Substitutions in a minibinder against a Leucobacter helix-turn-helix protein

Target sequence: MEDSALRKQFGAALRQYRADERITQEELARRLSLTPRYTAGLERSEHNISLDTIDGMAEKLGLVFRLVARARSSASNIEPRPDAPTAQASK

Starting binder: QLNENDFEFDEIIIELVPKSEFNPNAPSISKNDFLLFLRLGKPIIEELVDDLVVETYYSSKYDSFFFTSEEEYELVKLIIKKLKAQQ

Backbone model:
């Protein structure tokens, strides 16, 4: 589980912004002062970018970078599903 | 700079939201301390609560993550303190 949710999350955030604004990818690139090709790569999470770069891009769009982190206790998975009809729990 | 592979959280969500949601007077934790929390805090969280959701806003101008909830801020601060005590 090592991957890179943040890069994918930023790409998704850009796609959502573009959808909400009802603009083309070319117009998004113009707002970011980037080429359409590089902007497409950002939306596909193809570029390794820093948190400061993300914040700079958000500022150009009049936005702020919001981050939500969730942690759940994994130790609470003790209840086996009783719907399994076979008893091959086996040993 | 930010490497998601270093984070063991169950879910991290990034959104781009209107700048009006950002309050620079809210309580904040430095980028490095908050990243330490994201890297190493999960085992301590699991000892303290069953589920934790932390909502923040990042500002490169202040090099900090800003909290919307004072309760979340105080808990994260406590966890960072425990992490630093482990050296």
């Amino acid at each position: 589980m090592e991957d890179s949710a943040l890069r994918k999350q930023f790409g998704a955030a850009l796609r959502q912004y573009r959808a909400d604004e009802r603009i083309t990818q070319e117009e998004l690139a113009r707002r970011l002062s980037l080429t359409p090709r590089y902007t497409a790569g950002l939306e596909r999470s193809e570029h390794n970018i820093s948190l400061d770069t993300i914040d700079g891009m958000a500022e150009k769009l009049g936005l702020v970078f919001r981050l939500v982190a969730r942690a759940r206790s994994s130790a609470s998975n003790i209840e086996p599903r009783p719907d399994a009809p076979t008893a091959q729990a086996s040993k | 700079q930010l490497n998601e592979n270093d984070f063991e959280f169950d879910e991290i969500i990034i959104e781009l939201v209107p700048k009006s949601e950002f309050n620079p007077n809210a309580p904040s934790i430095s980028k490095n301390d908050f990243l330490l929390f994201l890297r190493l805090g999960k085992p301590i969280i699991e000892e303290l609560v069953d589920d934790l959701v932390v909502e923040t806003y990042y500002s490169s101008k202040y090099d900090s993550f800003f909290f919307t909830s004072e309760e979340e801020y105080e808990l994260v601060k406590l966890i960072i303190k425990k992490l630093k005590a482990q050296q």

Every structure and every change in binding described here comes from computation, and none has been checked by experiment.

1. Q: Binder Glu4 rests against target Leu6, while Glu11 and Leu52 form backbone hydrogen bonds with target Arg70 and Ala71. What do E4D, E11H and L52M do? A: Computed binding stays about level, and the starting design is kept. Asp4 only grazes target Ala5. His11 and Met52 retain the backbone bonds, which probably explains the tolerance, since such bonds need no particular side chain.

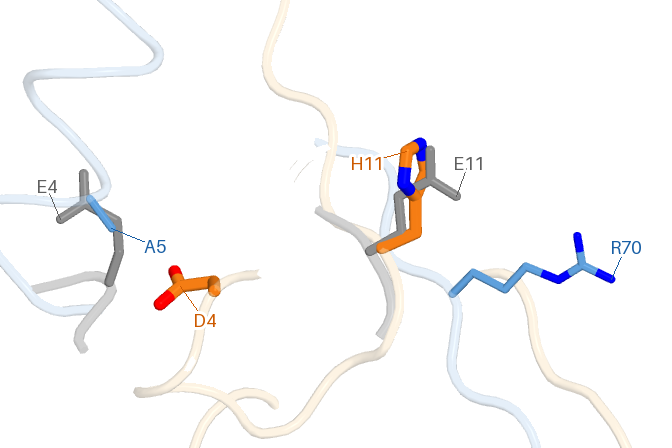
E4D and E11H near target Ala5 and Arg70, with old side chains gray, new ones orange and target residues blue, as in all the close-ups. These views use one predicted model apiece and draw its polar contacts as dashes; the text goes by what most predictions agree on, which may be fewer bonds.

2. Q: Binder Leu16 packs against target Phe10, Ala13 and Leu63, Glu4 touches target Leu6, Asp50 bonds to target Ser73, and Asp51 skims target Arg70 to Arg72. How does a variant with E4K, L16V, D50E and D51Q fare? A: Predicted binding is weaker. Lys4 loses target Leu6, Glu50 keeps its bond and Gln51 meets target Arg72. Val16 has the same partners as leucine but may fill that hydrophobic patch less well.

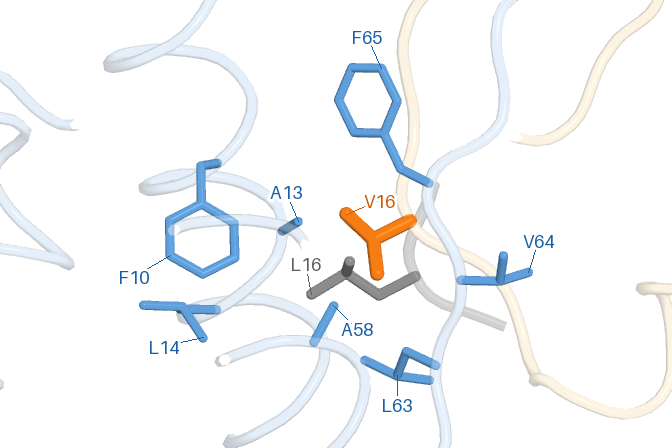
L16V among target Phe10, Ala13 and Leu63.

3. Q: Binder Glu15 forms a salt bridge with target Arg66, Glu46 touches target Ser73, and Ser60 hydrogen-bonds to target Asp55. What follows from E15H, E46I and S60Q? A: Computed binding goes up, making this the best design so far. His15 gives up the salt bridge, but binder Glu21 forms one with the same arginine. Ile46 still touches target Ser73. The longer Gln60 holds target Asp55 and also reaches the backbone of target Asp52, a plausible source of the gain, though it is not tested alone.

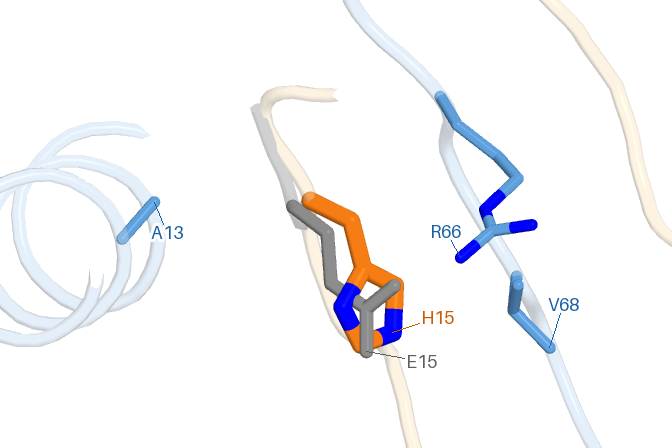
E15H beside target Arg66 and Val68.

4. Q: Binder Phe7 touches target Met1, His15 target Arg66, Lys42 target Ala71, and Tyr57 target Val64 and Arg66. What happens with F7W, H15Q, K42Y and Y57E? A: Predicted binding is much weaker, and the binder sits differently. Gln15 hydrogen-bonds to target Arg66, but Trp7, Tyr42 and Glu57 have no lasting target contacts. Losing the Tyr57 ring, which suits a valine and the long stem of an arginine, may contribute.

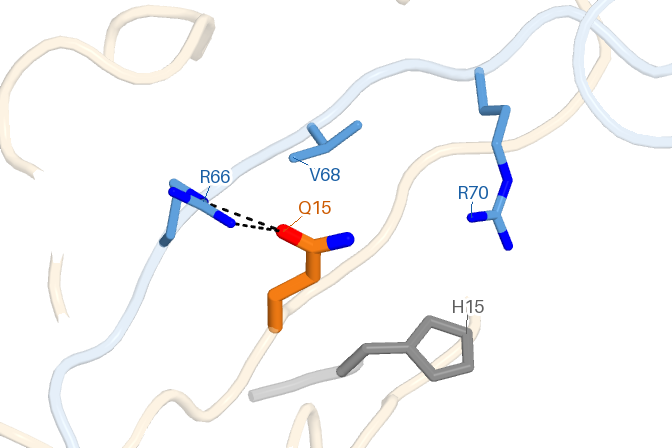
H15Q with target Arg66, Val68 and Arg70.

5. Q: Binder Asp10 hydrogen-bonds to the backbone of target Arg70 and Arg72, Ile12 packs against target Leu67, and Ser59 brushes target Asp55. What is the effect of D10N, I12V and S59A? A: Computed binding drops sharply. No reliable complex is predicted, so the new contacts are unknown. Removing a negative charge near arginines and trimming a hydrophobic side chain are both possible causes.

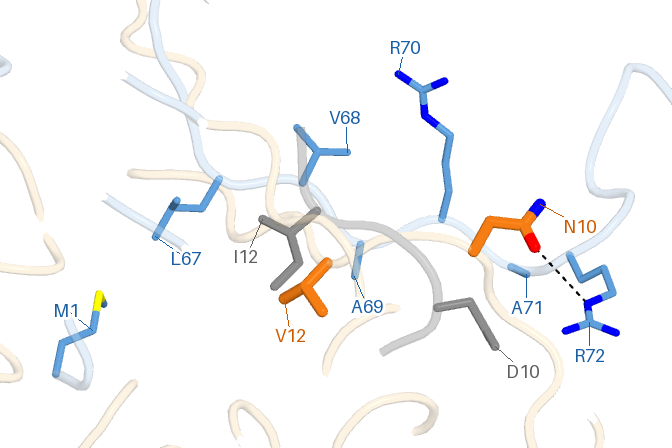
D10N and I12V along target Leu67 to Arg72.

6. Q: Binder Leu16 covers the patch at target Phe10, Glu55 pairs with target Arg66, and Tyr58 lies against target Leu51, Asp55 and Phe65 while hydrogen-bonding to target Asp52. What about L16D, E55D and Y58M? A: Predicted binding is far weaker, with no dependable placement of the binder. Aspartate would put a charge in a hydrophobic patch, and methionine lacks tyrosine's ring and hydroxyl, so either could be costly.

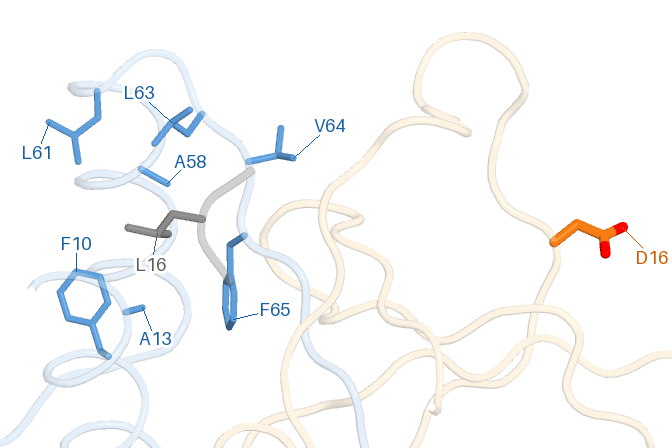
L16D overlaid near target Phe10, Ala13 and Leu63.

7. Q: Binder Asn5 skims target Asp3 and Ser4, Phe7 touches target Met1, His15 lies against target Arg66, and Arg39 has no regular target partner. What comes of N5S, F7I, H15E and R39I? A: Predicted binding is stronger, and this variant becomes the best design so far. Glu15 restores its salt bridge, Ile7 packs against target Leu6, and binder Glu4 now bonds to the backbone of target Leu51. Ser5 and Ile39 make little or no target contact. The charge pairing and new hydrophobic packing may share the credit.

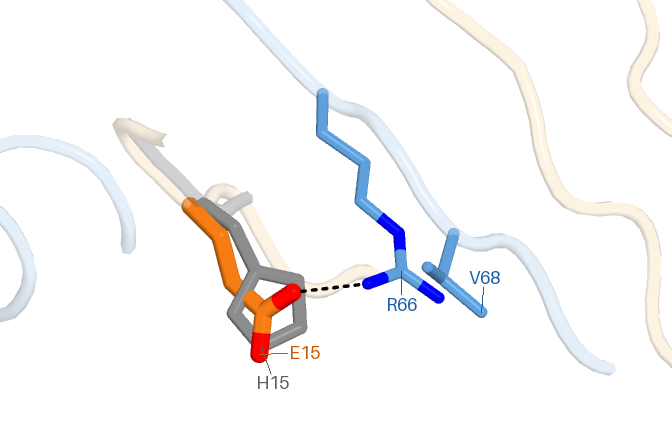
H15E next to target Arg66 and Val68.

8. Q: Binder Ile46 touches target Ser73, Asp51 pairs with target Arg70, Gln60 bonds to target Asp52 and Asp55, and Glu72 has no stable target contact. How do I46K, D51E, Q60S and E72D play out? A: Computed binding goes down steeply. Lys46 still touches target Ser73, and Glu51 adds a salt bridge to target Arg72. However, the shorter Ser60 loses the bond to target Asp52, and binder Val17 and Lys19 stop packing against target Val64. These losses may outweigh the added charge pair.

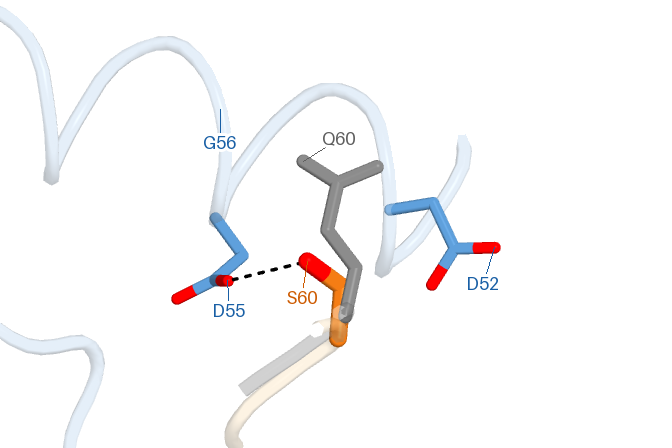
Q60S beside target Asp52, Asp55 and Gly56.

9. Q: Binder Val54 and Thr56 pair through their backbones with target Ala69 and Leu67, Thr56 also bonds to that leucine through its hydroxyl, and Gln60 spans target Asp52 and Asp55. What do V54I, T56A and Q60S bring? A: Much weaker predicted binding results. The backbone pairing survives, but Ala56 has no hydroxyl and Ser60 again misses the bond to target Asp52. Both losses are plausible causes.

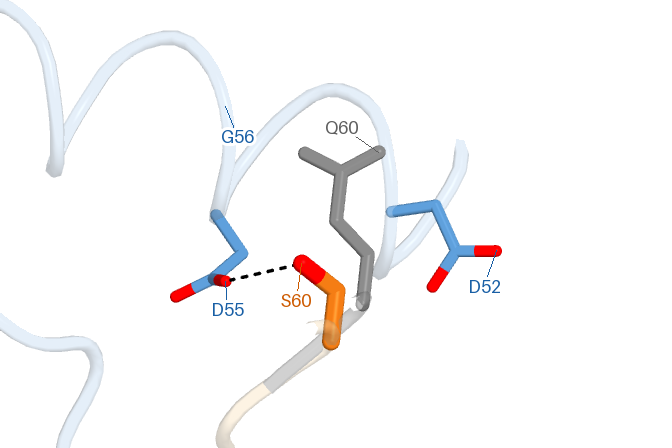
Q60S with target Asp52, Asp55 and Gly56.

10. Q: Binder Ile7 rests against target Leu6, Lys42 skims target Ala71 and Arg72, and Gln60 bonds to target Asp52 and Asp55. What happens with I7W, K42Y and Q60L? A: Computed binding falls a long way, and the binder shifts. None of the new side chains keeps a consistent target contact. Leucine cannot replace glutamine's side-chain hydrogen bonds, and the bulky rings may fit poorly, as they also accompanied a changed pose in variant 4.

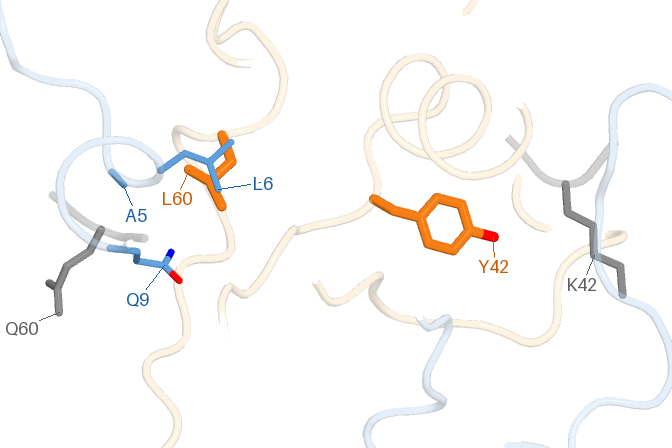
Q60L and K42Y, shown with target Ala5, Leu6 and Gln9.

11. Q: Binder Glu4 touches target Leu6, Ser50 and Leu51, and Ile14 sits among target Leu6, Gln9, Phe10 and Phe65. Binder Glu11 and Asp50 bond to target Arg70 and Ser73. How does the design respond to E4D, E11D, I14L and D50E? A: Predicted binding is far weaker. Asp4 moves to target Ser4 and Ala5, and Glu50 bonds less extensively to target Ser73. Yet Asp11 gains a salt bridge with target Arg72, and Leu14 adds target Ile54. The contacts do not readily explain so large a drop.

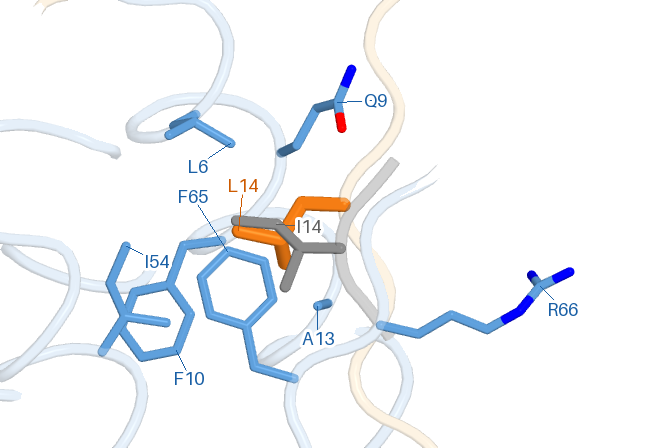
I14L among target Leu6, Gln9, Phe10, Ile54 and Phe65.

12. Q: Binder Ile12 nestles against target Ala5, Leu67 and Ala69, Lys42 grazes target Ala71, Val54 pairs with target Ala69, and Gln60 bonds to target Asp52 and Asp55. What do I12Y, K42W, V54M and Q60S do? A: Computed binding goes down by a wide margin. Trp42 meets target Ala71 and Met54 keeps its pairing. Tyr12 loses target Ala5 and a backbone bond to target Gln9, perhaps through its bulk, while Ser60 once more lacks the bond to target Asp52.

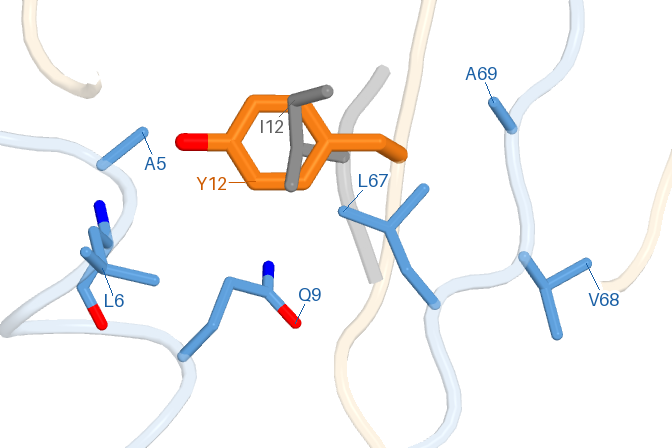
I12Y near target Ala5, Gln9, Leu67 and Ala69.

13. Q: Binder Phe9 lies along target Ala69 to Ala71, Ile46 touches target Ser73, and Leu52 pairs with target Ala71. What is the result of F9L, I46K and L52I? A: Predicted binding hardly changes, and variant 7 remains the best design so far. Leu9 reaches only target Ala71, which Ile52 now also packs against, and Lys46 keeps target Ser73. This edge appears tolerant, making I46K an unlikely main cause of the drop in variant 8.

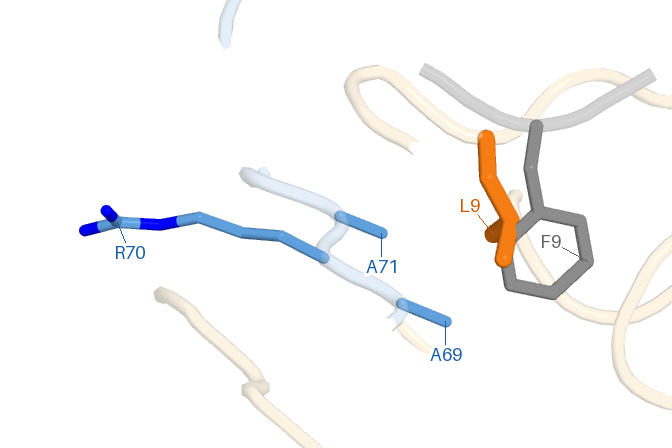
F9L beside target Ala69, Arg70 and Ala71.

14. Q: Binder Ile7 touches target Leu6, Asp10 bonds to target Arg70 and Arg72, Glu55 pairs with target Arg66, and Tyr58 lies against target Leu51, Asp55 and Phe65. What follows from I7K, D10E, E55K and Y58L? A: Computed binding plunges, and no trustworthy complex emerges. Lys55 would face a like charge in target Arg66, and Leu58 lacks the hydroxyl that bonded to target Asp52, though neither is isolated as the cause.

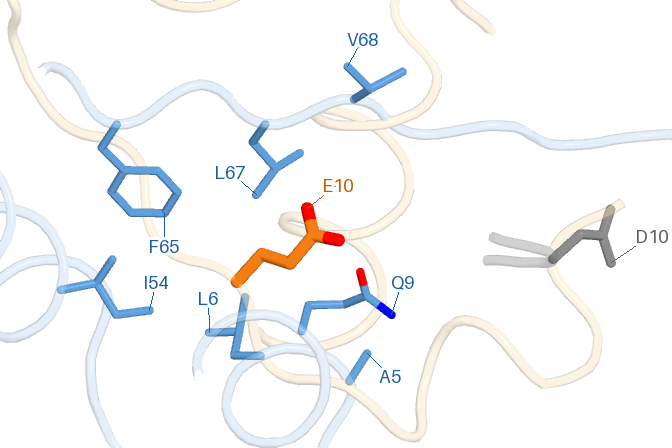
D10E overlaid with target Ala5, Leu6, Gln9 and Leu67.

15. Q: Binder Glu15 pairs with target Arg66, Val17 packs against target Val64 and Arg66, and Ser59 brushes target Asp55. How do E15D, V17Q and S59L fare? A: Predicted binding is much weaker, and the binder's position is uncertain. Aspartate and glutamine favor strands less than the residues they replace, which may loosen the backbone pairing. Leucine could also crowd position 59.

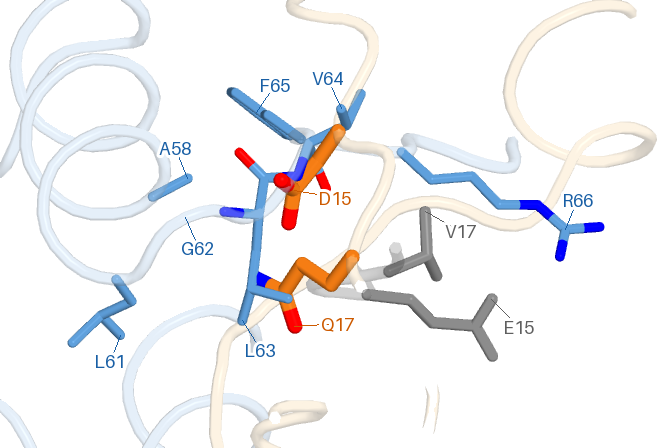
E15D and V17Q overlaid near target Val64, Phe65 and Arg66.

16. Q: Binder Phe22 covers target Val64, Lys42 skims target Ala71 and Arg72, and Gln60 bonds to target Asp52 and Asp55. What comes of F22Q, K42L and Q60N? A: Computed binding goes down heavily. Leu42 meets target Ala69, while binder Phe9 leaves that residue for target Lys8 and Gln9. Gln22 scarcely reaches target Val64, and Asn60 loses glutamine's side-chain hydrogen bonds, suggesting that an amide needs enough reach here.

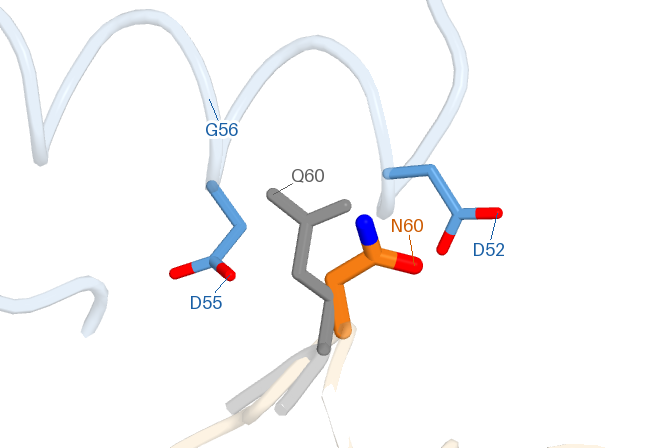
Q60N near target Asp52, Asp55 and Gly56.

17. Q: Binder Asp10 bonds to target Arg70 and Arg72, Ile12 packs against target Ala5, Leu67 and Ala69, and Ile13 and Thr56 bond to target Val68 and Leu67. What about D10L, I12L, I13Y and T56V? A: Predicted binding is weaker. Tyr13 keeps its pairing, but Leu10 loses the hydrogen bonds and Leu12 retains only target Ala69. Val56 trades the hydroxyl bond for packing. A looser hold on the target strand is the likely reason.

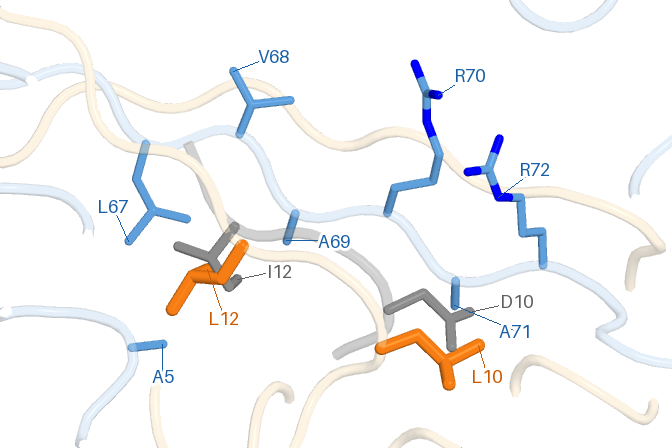
I12L and D10L along target Leu67 to Arg72.

18. Q: Binder Lys19 touches target Gly62 and Val64, Glu55 pairs with target Arg66, and Tyr58 bonds to target Asp52 while packing against target Leu51, Asp55 and Phe65. What do K19E, E55M and Y58W bring? A: Computed binding falls sharply. Glu19 adds target Leu63, but Met55 cannot form the salt bridge. Trp58 bonds to the backbone of target Leu51 instead of Asp52, and binder Gln60 loses its side-chain hydrogen bonds, possibly displaced by the larger ring.

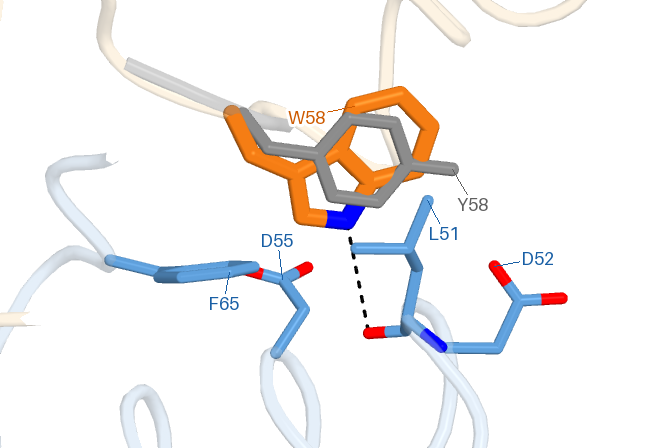
Y58W among target Leu51, Asp52, Asp55 and Phe65.

19. Q: Binder Lys19 touches target Gly62 and Val64, Thr56 bonds to target Leu67, and Gln60 spans target Asp52 and Asp55. What happens with K19E, T56V and Q60S? A: Predicted binding is far weaker. Glu19 leaves target Val64, Val56 lacks the hydroxyl bond, and Ser60 no longer touches target Asp52. Every variant that replaces Gln60 shows a large predicted loss, which suggests it matters, although other substitutions always accompany it.

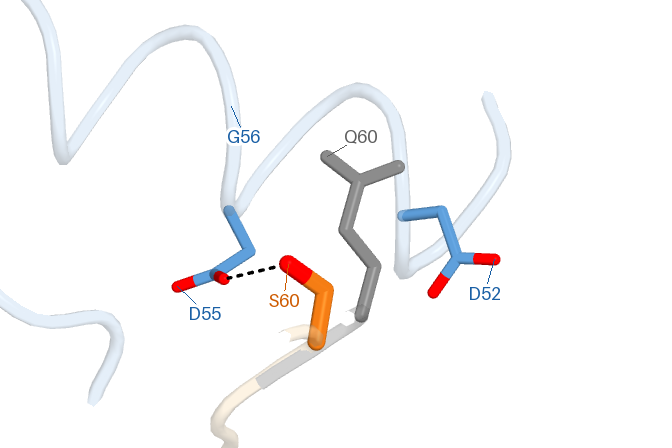
Q60S alongside target Asp52, Asp55 and Gly56.

The best design overall is variant 7, with much stronger predicted binding than the start and a confidently modelled interface. It carries N5S, F7I, R39I, E46I and S60Q, with position 15 back at its original glutamate.

Final binder: QLNESDIEFDEIIIELVPKSEFNPNAPSISKNDFLLFLILGKPIIIELVDDLVVETYYSQKYDSFFFTSEEEYELVKLIIKKLKAQQ

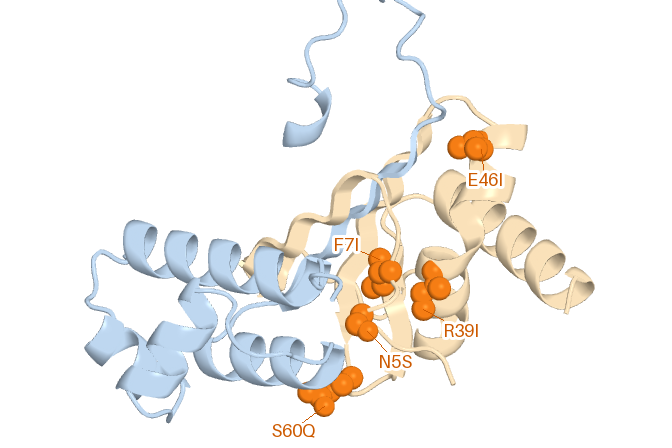
The final complex, with the target pale blue, the binder pale orange and the side chains that differ from the start as orange spheres.

What does this target want from a binder? The predictions favor backbone pairing along both sides of the target strand from Val64 to Arg72, supplied by binder residues 10 to 17 and 52 to 58. They favor well-fitted hydrophobic side chains around it: binder Ile7, Ile12, Ile14 and Leu16 toward the target's first helix and strand, and Val17, Phe22 and Tyr57 over target Val64.

The favored polar contacts are glutamates at binder positions 15 and 55 for target Arg66, Asp10 for the backbone of target Arg72, and the Thr56 hydroxyl for the backbone of target Leu67. Binder Tyr58 and Gln60 provide the reach and hydrogen bonding that suit target Asp52 and Asp55. Binder positions 9, 11, 46 and 52 appear more forgiving.

Because substitutions always come in groups, the cautions are inferences. The predictions favor avoiding a shorter or nonpolar residue at binder position 60, replacement of Tyr58, a charge at 16, a positive charge at 55, and bulky rings such as tryptophan at 7 or tyrosine and tryptophan at 42.